Scientist: The target is bacterial shikimate kinase: MKASGARRVLLVGFMGSGKSSVGRKLASQLGWRFEDVDEVITRESGMSVPEIFESSGEPFFRDEEHRRTQQALNQDGVVIATGGGWATVPARLDEVPNGTVTIWLSVSPEEVIRRVGDLKGIRPLLGCADPLEKARDLLEQRSDSYSRAEHKVDTDGFSVEDVSVRILEILQANNPRNGME

The starting minibinder is: MIERIVEGFEIMGLEDEEGLKLLIIFLMFLDYVEKENLENPTFEEFKDFYYQYLPDAPEDIIEALYRLYKRLQ

Predicted starting complex, target first:
């Protein structure tokens, strides 16, 4: 039993931040399991996306998201990607079990705008600020919640491999004698 | 309102970069409906709006997004 090493990693962040792709790469590098909570719920529910919505699926999905995230947090040797909304519930990031390293994968509003600019025919319409302003406001709102994570890792302009290496460096700093053997 | 929209995208597993593009077009459609005073837009109107920006988007994804739109009305 390790008294001071990371035993699991929890990734939080807004849509488009790369939680699943980075988490999968990180888990492979650590020799750990990877769990994307929202993918598991969707796959194992036995319901199509329309069926989830039609069956009061939002409360069901949120309850399952929380339950499965908690189950994963009770395991060692796992990288957990949880849904973008999980961390917005007050206190959740503050109350993770000991041995959990929490990491916010951040994406800037500027990067969101840059990615949208690649859409066919949309650049002339980007002078219409209202939809992009609403998305920026939500991202800022969500960032207040995600900032409770122990570490922030910027993803703007970095590859999945760059981001995963940065996370590995964070994990080594938390256990300098060496959980990385 | 926008939080419920984003939650719908998260439930549908639309959390990657393509999901982000789909979200922005969704918000643009809401703005379009308001500016044009459209009452009860049809799926064809919604789909045609999406295809202006993402002509290769799978129709089943657009149909799911239309159901989200109707649920939020």
């Amino acid at each position: 039993m390790k008294a001071s090493g990371a035993r699991r990693v929890l990734l939080v962040g807004f849509m488009g931040s790369g939680k699943s792709s980075v988490g999968r790469k990180l888990a492979s590098q650590l020799g750990w399991r990877f769990e994307d909570v929202d993918e598991v719920i969707t796959r194992e529910s036995g319901m199509s996306v329309p069926e989830i919505f039609e069956s009061s699926g939002e409360p069901f999905f949120r309850d399952e998201e929380h339950r499965r995230t908690q189950q994963a947090l009770n395991q060692d040797g796992v990288v957990i990607a949880t849904g973008g909304g999980w961390a917005t519930v007050p206190a959740r990031l503050d109350e993770v079990p000991n041995g959990t390293v929490t990491i916010w994968l951040s994406v800037s509003p500027e990067e969101v705008i840059r990615r949208v600019g690649d859409l066919k025919g949309i650049r002339p319409l980007l002078g219409c600020a209202d939809p992009l302003e609403k998305a920026r406001d939500l991202l800022e709102q969500r960032s207040d919640s995600y900032s409770r994570a122990e570490h922030k890792v910027d993803t703007d302009g970095f590859s999945v491999e760059d981001v995963s290496v940065r996370i590995l460096e964070i994990l080594q700093a938390n256990n300098p004698r060496n959980g990385m053997e | 309102m926008i939080e419920r929209i984003v939650e719908g995208f998260e439930i549908m597993g639309l959390e990657d970069e393509e999901g982000l593009k789909l979200l922005i077009i969704f918000l643009m459609f809401l703005d379009y409906v308001e500016k044009e005073n459209l009452e009860n837009p049809t799926f064809e109107e919604f789909k045609d709006f999406y295809y202006q920006y993402l002509p290769d988007a799978p129709e089943d994804i657009i149909e799911a997004l239309y159901r989200l739109y109707k649920r939020l009305q």

Colleague: Every structure and every effect on binding discussed here is computed, not measured.

Scientist: The first step is Gly8Met/Leu14Ile/Tyr53Gln. Binder Gly8 grazes target Phe53, Leu14 grazes target Met15, and Tyr53 rests on target Gly121, Ile122 and Leu125. What happens?

Colleague: It is predicted to be neutral, so the starting design remains the reference, the best so far. Met8 reaches target Phe53 and Glu58, while Gln53 shifts to target Leu119 and Lys120, hydrogen-bonding to the latter's backbone. Gains and losses may cancel.

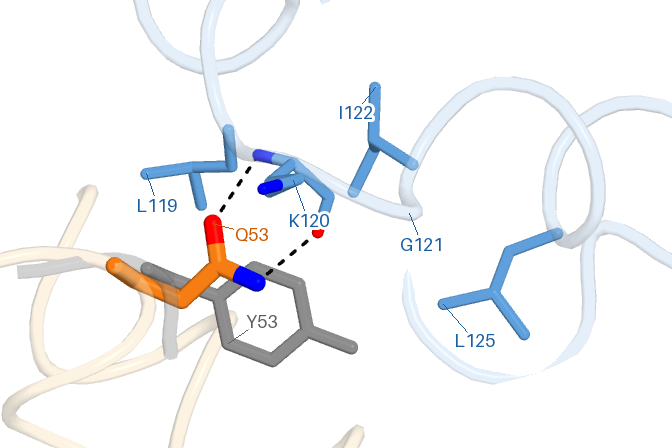
Tyr53Gln, with the old side chain gray, the new one orange, and target Leu119 to Ile122 and Leu125 blue. The close-ups each come from a single predicted structure, whose polar contacts are dashed; a bond that most other predictions lack is treated as absent in the text.

Scientist: And Glu7Gln/Ile24Val/Arg67Glu? Glu7 forms a salt bridge with target Arg62, Ile24 lies against target Val116 and Leu132, and Arg67 touches target Pro50 and pairs with Glu54.

Colleague: The calculation is indifferent. Both salt bridges go and Val24 keeps only Val116, but binder Phe9 and Ala64 settle against target Met15 and Val49, perhaps compensating.

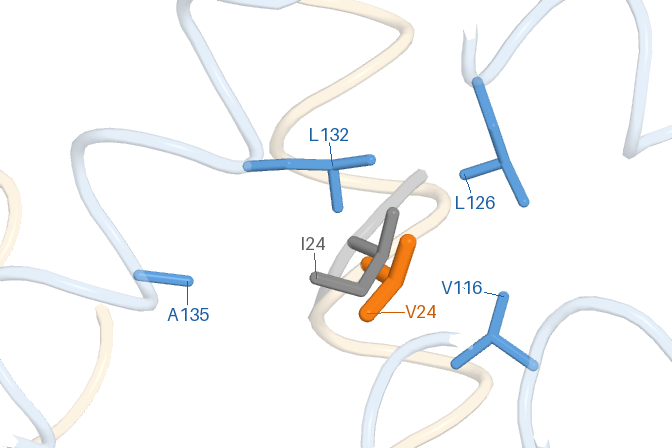
Ile24Val beside target Val116, Leu126, Leu132 and Ala135.

Scientist: What about Glu7Phe/Tyr53Lys/Arg67Glu, replacing those same salt-bridging residues and the tyrosine by target Ile122?

Colleague: That is predicted to be beneficial and becomes the reference. Phe7, on helix 1, nestles among target Phe53, Glu58, Phe61 and Arg62. Lys53 makes a backbone hydrogen bond with target Lys120, and Glu67 has no steady partner. A ring meeting an aromatic patch is the likeliest gain, though no swap is isolated.

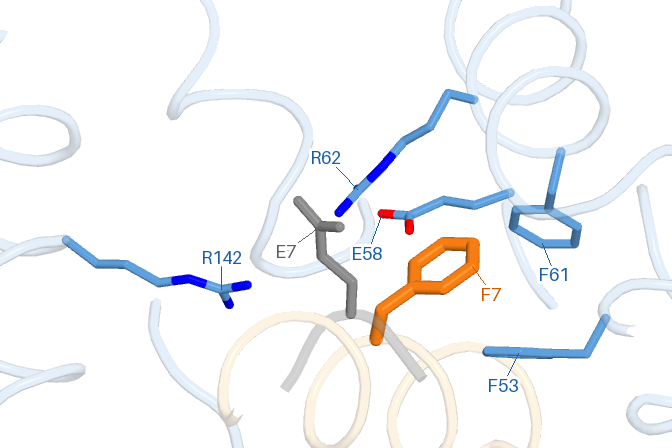
Glu7Phe with target Phe53, Glu58, Phe61, Arg62 and Arg142.

Scientist: Next is Ile11Ala/Leu23Phe. Ile11, on helix 1, contacts target Val49, Ile52 and Phe61, and Leu23, on helix 2, contacts target Met15.

Colleague: The calculation favors the pair, and both carry forward. Ala11 still touches Ile52 and Phe61, and its backbone hydrogen-bonds to target Thr42. Phe23 stays on Met15, while binder Glu10 gains bonds to target Arg62 and the Gly85 backbone. A smaller residue may let helix 1 seat better, but either swap could be responsible.

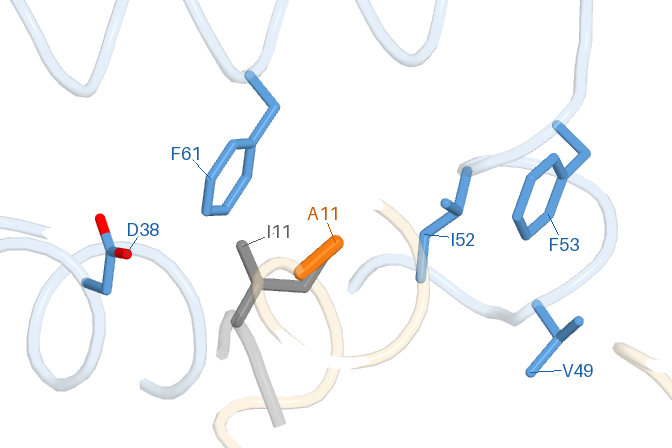
Ile11Ala among target Asp38, Val49, Ile52, Phe53 and Phe61.

Scientist: How does Phe9Asn/Glu15Trp fare? Phe9 skims target Met15. Glu15, in a binder loop, pairs with target Lys19, hydrogen-bonds to the backbones of Gly16 and Gly84, and lies against Asp38.

Colleague: It is predicted to be strongly deleterious, and the binder can no longer be placed reliably. Tryptophan may be too bulky for that polar site and cannot pair with lysine, though losing the Phe9 ring could also matter.

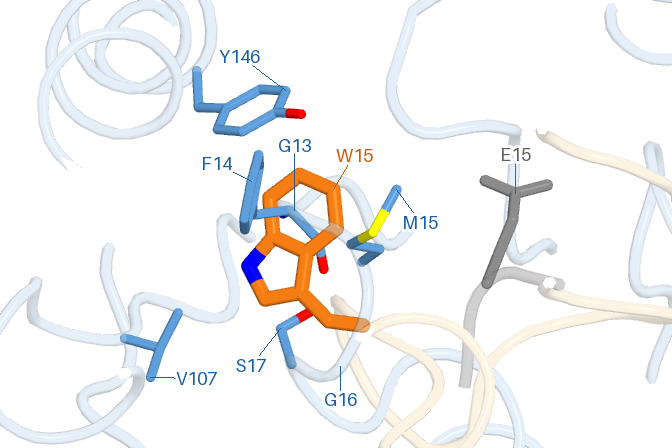
Glu15Trp laid onto the reference pose, near target Gly13 to Ser17, Val107 and Tyr146.

Scientist: Then Ile24Leu/Glu67Gln? Ile24 touches target Val116 and Leu132, and Glu67 now touches target Val49.

Colleague: The prediction is neutral, leaving the reference unchanged. Leu24 keeps Val116 but loses Leu132, and Gln67 stays on Val49. Both positions seem to tolerate similar side chains.

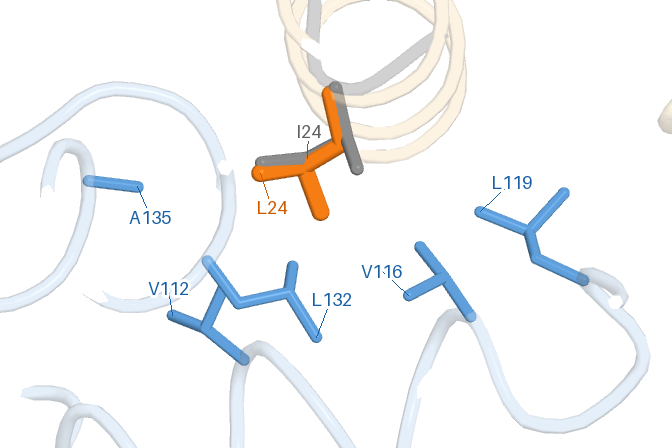
Ile24Leu with target Val112, Val116, Leu119, Leu132 and Ala135.

Scientist: What of Asn37Gly, at a binder loop position with no lasting target contact?

Colleague: It is neither favored nor disfavored. Glycine finds no partner either, as expected away from the interface.

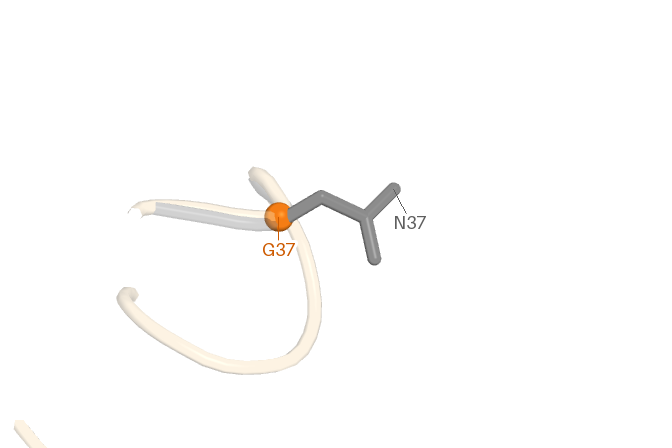
Asn37Gly, with no target residue near enough to draw.

Scientist: Now Phe7Tyr/Ala64Lys/Glu67Asp. Phe7 sits against target Ile52, Phe53, Glu58 and Phe61. On helix 4, Ala64 grazes target Val49 and Glu67 rests on it.

Colleague: The calculation strongly disfavors it. Tyr7 keeps Phe61 but moves toward target Arg62 and Gly85, and neither Lys64 nor Asp67 holds a contact. The hydroxyl may draw the ring out of its hydrophobic seat, although the helix 4 swaps could share the blame.

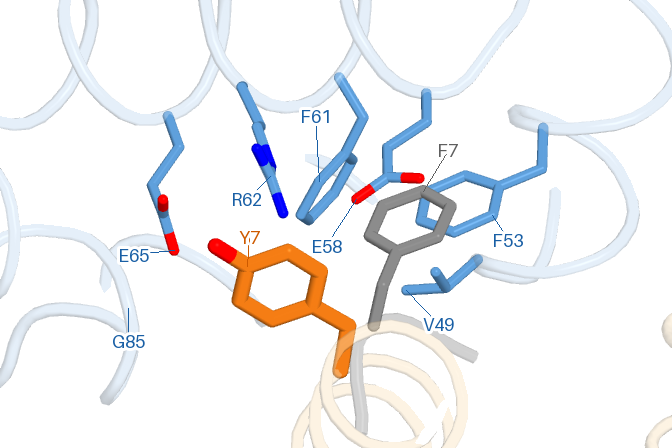
Phe7Tyr amid target Phe53, Glu58, Phe61, Arg62 and Gly85.

Scientist: And Phe9Arg/Glu10Arg/Asp16Gly? Glu10 pairs with target Arg62 and Arg142 and hydrogen-bonds to the Gly85 backbone. Binder Phe9 and Asp16 only brush target Met15 and Gly16.

Colleague: A large deleterious effect is predicted, with no dependable bound arrangement. Arg10 would face the target's arginines, so repulsion is a plausible cause. Phe9 is also replaced in both steps that lose the pose, so it may matter more than its contacts suggest.

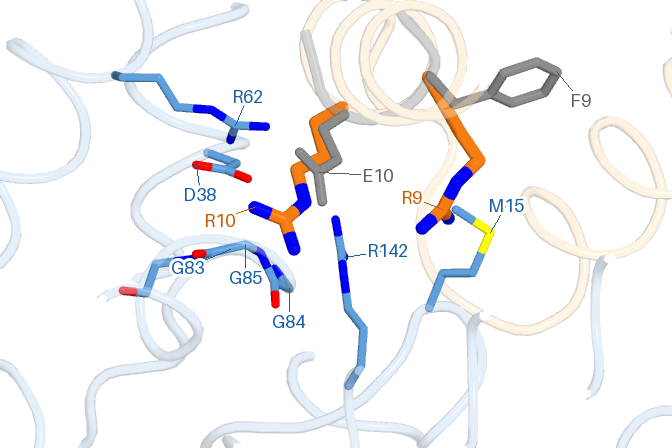
Glu10Arg and Phe9Arg laid onto the reference pose, near target Met15, Asp38, Arg62, Gly85 and Arg142.

Scientist: What does Val6Ala/Leu54Lys/Arg71Tyr do? Those binder residues touch target Leu138, Leu119 and Pro50, respectively.

Colleague: It is favored by the calculation and becomes the reference. Tyr71, on helix 4, lies across target Phe53, Glu54 and Glu58, hydrogen-bonding to Glu58. Lys54 keeps Leu119, while Ala6 makes only glancing contacts. Further ring packing around target Phe53 may explain the gain, but the swaps arrive together.

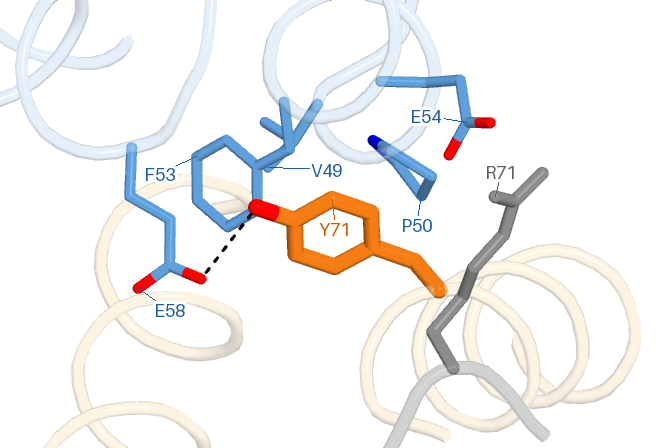
Arg71Tyr beside target Val49, Pro50, Phe53, Glu54 and Glu58.

Scientist: Consider Glu67Lys/Tyr71Phe. Glu67 now rests on target Pro50, and Tyr71 has that packing and hydrogen bond.

Colleague: This is predicted to be neutral and is not kept. Phe71 preserves the packing without the hydrogen bond, and Lys67 adds a salt bridge to target Glu51. The ring probably matters more than the hydroxyl, unless the new bridge masks a loss.

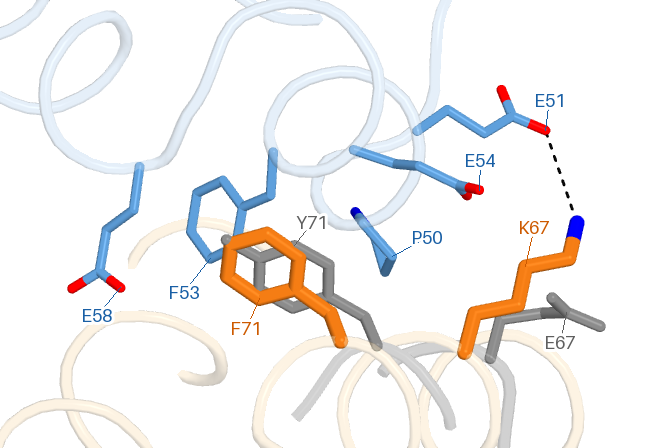
Tyr71Phe and Glu67Lys with target Pro50, Glu51, Phe53, Glu54 and Glu58.

Scientist: How about Phe23Trp/Ile24Leu? Phe23 contacts target Met15, and Ile24 contacts target Val116, Leu119 and Leu132.

Colleague: The calculation shows no real preference. Trp23 spreads over target Phe14, Met15, Ala135 and Leu138, and Leu24 touches target Val116 and Pro131. However, binder Ile2 loses Leu138 and binder Leu27 loses Pro131, so packing seems merely redistributed.

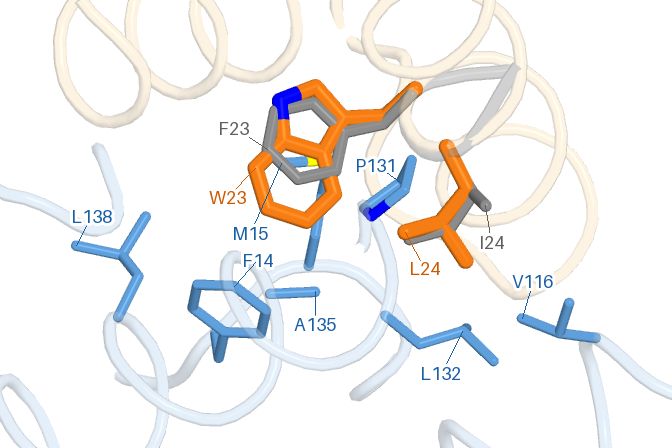
Ile24Leu and Phe23Trp among target Phe14, Met15, Val116, Pro131, Ala135 and Leu138.

Scientist: Next comes Ala11Ser/Tyr51His/Tyr71Arg. Ala11 touches target Val49 and Phe61, binder Tyr51 has no steady partner, and Tyr71 covers target Phe53, Glu54 and Glu58.

Colleague: That step is predicted to be deleterious. Ser11 gains a backbone hydrogen bond to target Thr42 but loses Val49. Arg71 touches target Pro50 and Phe53, leaving both glutamates. Losing the ring, or adding polarity at a hydrophobic spot, could account for it.

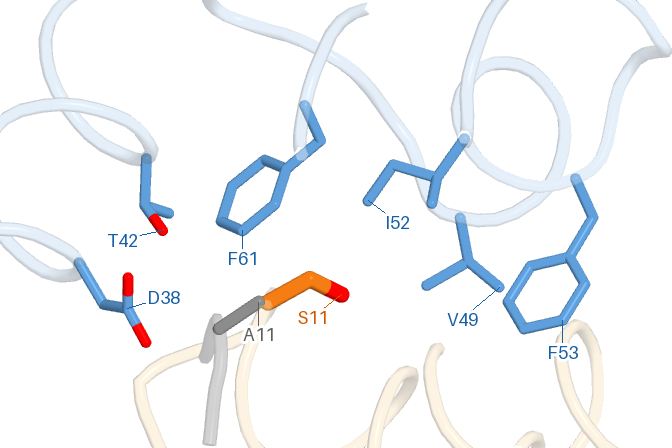
Ala11Ser near target Thr42, Val49, Ile52, Phe53 and Phe61.

Scientist: And Arg4Ile/Leu27Phe/Lys54Leu? Arg4 forms a salt bridge with target Glu58, Leu27 touches target Pro131, and Lys54 touches target Leu119.

Colleague: It is heavily disfavored by the calculation. Target Glu58 loses both that bridge and its hydrogen bond from binder Tyr71. Phe27 adds target Lys134, while Leu54 scarcely reaches Leu119. Depriving Glu58 of its polar partners may contribute, though the swaps cannot be separated.

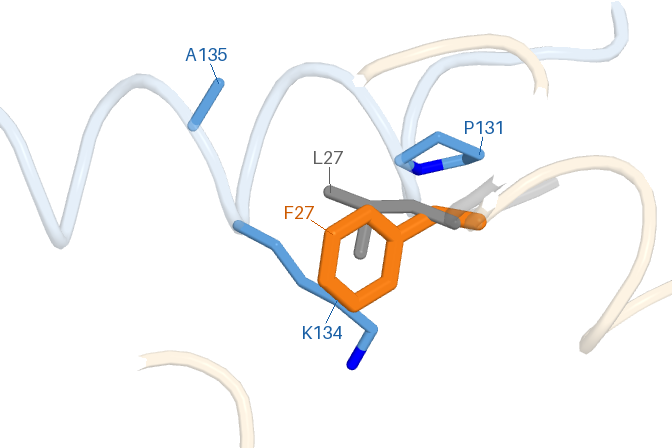
Leu27Phe beside target Pro131, Lys134 and Ala135.

Scientist: What about Ala64Glu alone? That helix 4 alanine only grazes target Pro50.

Colleague: The swap is predicted to be beneficial and joins the reference. Glu64 lies along target Ser48 and Pro50 and hydrogen-bonds to the Val49 backbone. Val49 begins a target helix, where exposed backbone amides suit a carboxylate, so the glutamate probably caps it.

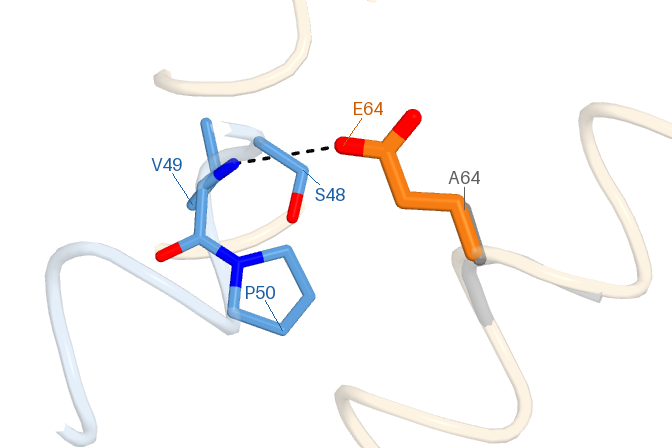
Ala64Glu with target Ser48, Val49 and Pro50.

Scientist: And Glu64Phe, putting a ring where that glutamate meets target Ser48, Val49 and Pro50?

Colleague: The calculation disfavors it. Phe64 keeps only Ser48 and cannot make the hydrogen bond, suggesting that this site rewards an acceptor more than bulk.

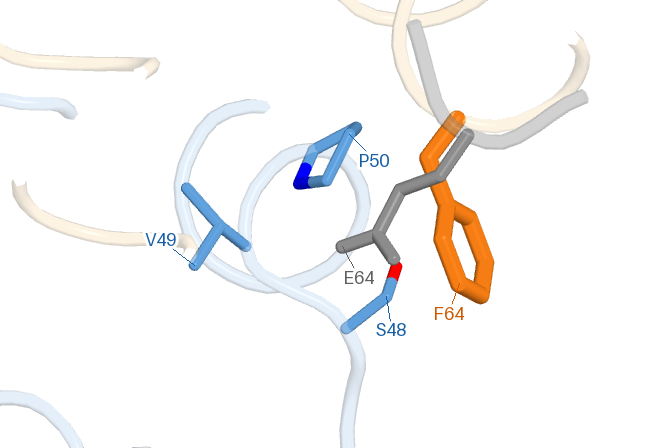
Glu64Phe beside target Ser48, Val49 and Pro50.

Scientist: What happens with Asp16Ser? The binder's loop aspartate just brushes target Gly16.

Colleague: A neutral effect is predicted, and the reference stands. Ser16 is equally peripheral, so the charge here appears dispensable.

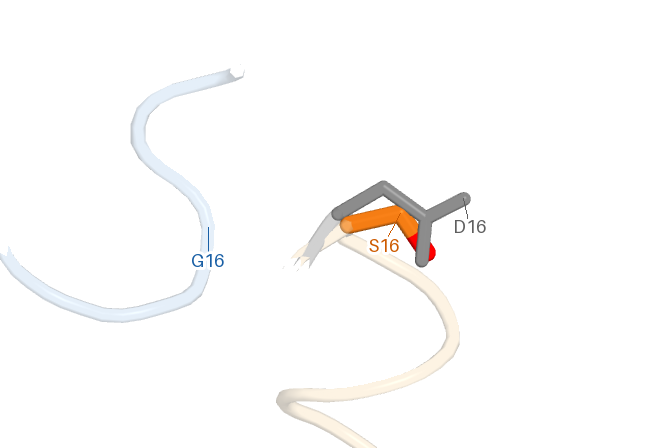
Asp16Ser next to target Gly16.

Scientist: Then Ala11Ile/Leu68Phe/Tyr71Arg? Ala11 contacts target Val49 and Phe61, Leu68 contacts target Phe53, and Tyr71 spans target Phe53, Glu54 and Glu58.

Colleague: It is predicted to be strongly deleterious. Ile11 adds target Asp38, Ile52 and Phe53, Phe68 adds target Val49, and Arg71 touches target Pro50 and pairs with Glu54. Yet binder Glu64 loses target Ser48 and its bond to Val49. Added bulk may push the helices out of position, compounding the loss of the tyrosine ring.

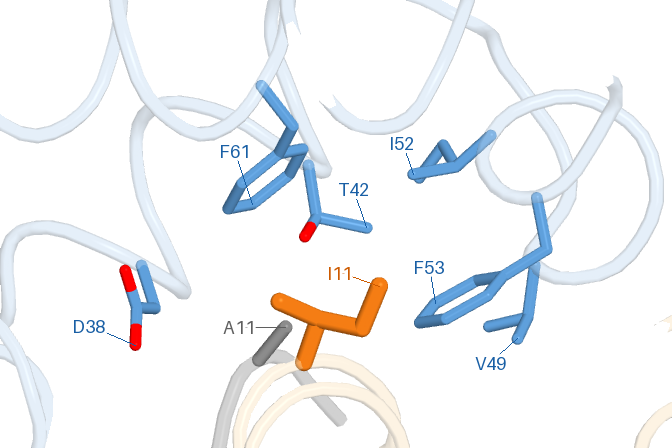
Ala11Ile among target Asp38, Thr42, Val49, Ile52, Phe53 and Phe61.

Scientist: Which design is best overall?

Colleague: The one carrying Val6Ala/Glu7Phe/Ile11Ala/Leu23Phe/Tyr53Lys/Leu54Lys/Ala64Glu/Arg67Glu/Arg71Tyr. The calculation strongly favors it over the start and models its interface with confidence. Its sequence is: MIERIAFGFEAMGLEDEEGLKLFIIFLMFLDYVEKENLENPTFEEFKDFYYQKKPDAPEDIIEELYELYKYLQ

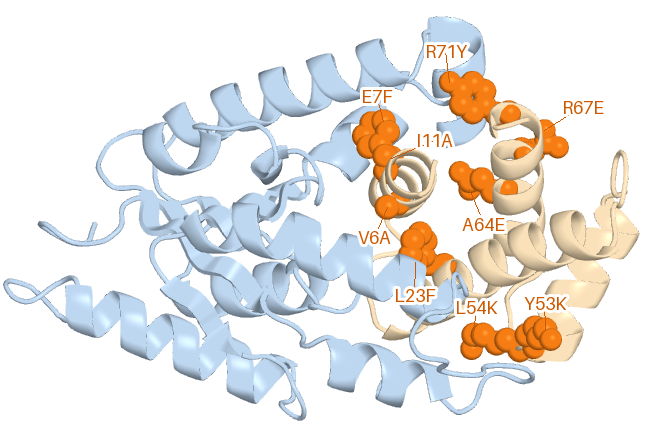
The final complex, with the target pale blue, the binder pale orange, and side chains that differ from the start as orange spheres.

Scientist: So what does this target want from a binder?

Colleague: The predictions favor aromatic rings around target Phe53 and Glu58: phenylalanine at binder position 7 and tyrosine or phenylalanine at 71, with a small alanine at 11 against target Val49 and Phe61. They favor glutamate at 64 for the target's Val49 backbone, the only gain traced to a single swap.

The favored designs also match charges, with binder Arg4 meeting target Glu58, Glu10 meeting target Arg142, and Glu15 meeting target Lys19. Helix 2 supplies a hydrophobic face, including Leu20, Phe23 and Ile24, for target Met15, Val116 and Leu119, with some latitude in size at 23 and 24. Binder positions 16, 37 and 67 appear more permissive.

The calculation disfavors a ring at 64. On less direct evidence from combined swaps, it also argues against tyrosine at 7, serine or isoleucine at 11, arginine at 71, replacing Phe9, and breaking those charge pairs.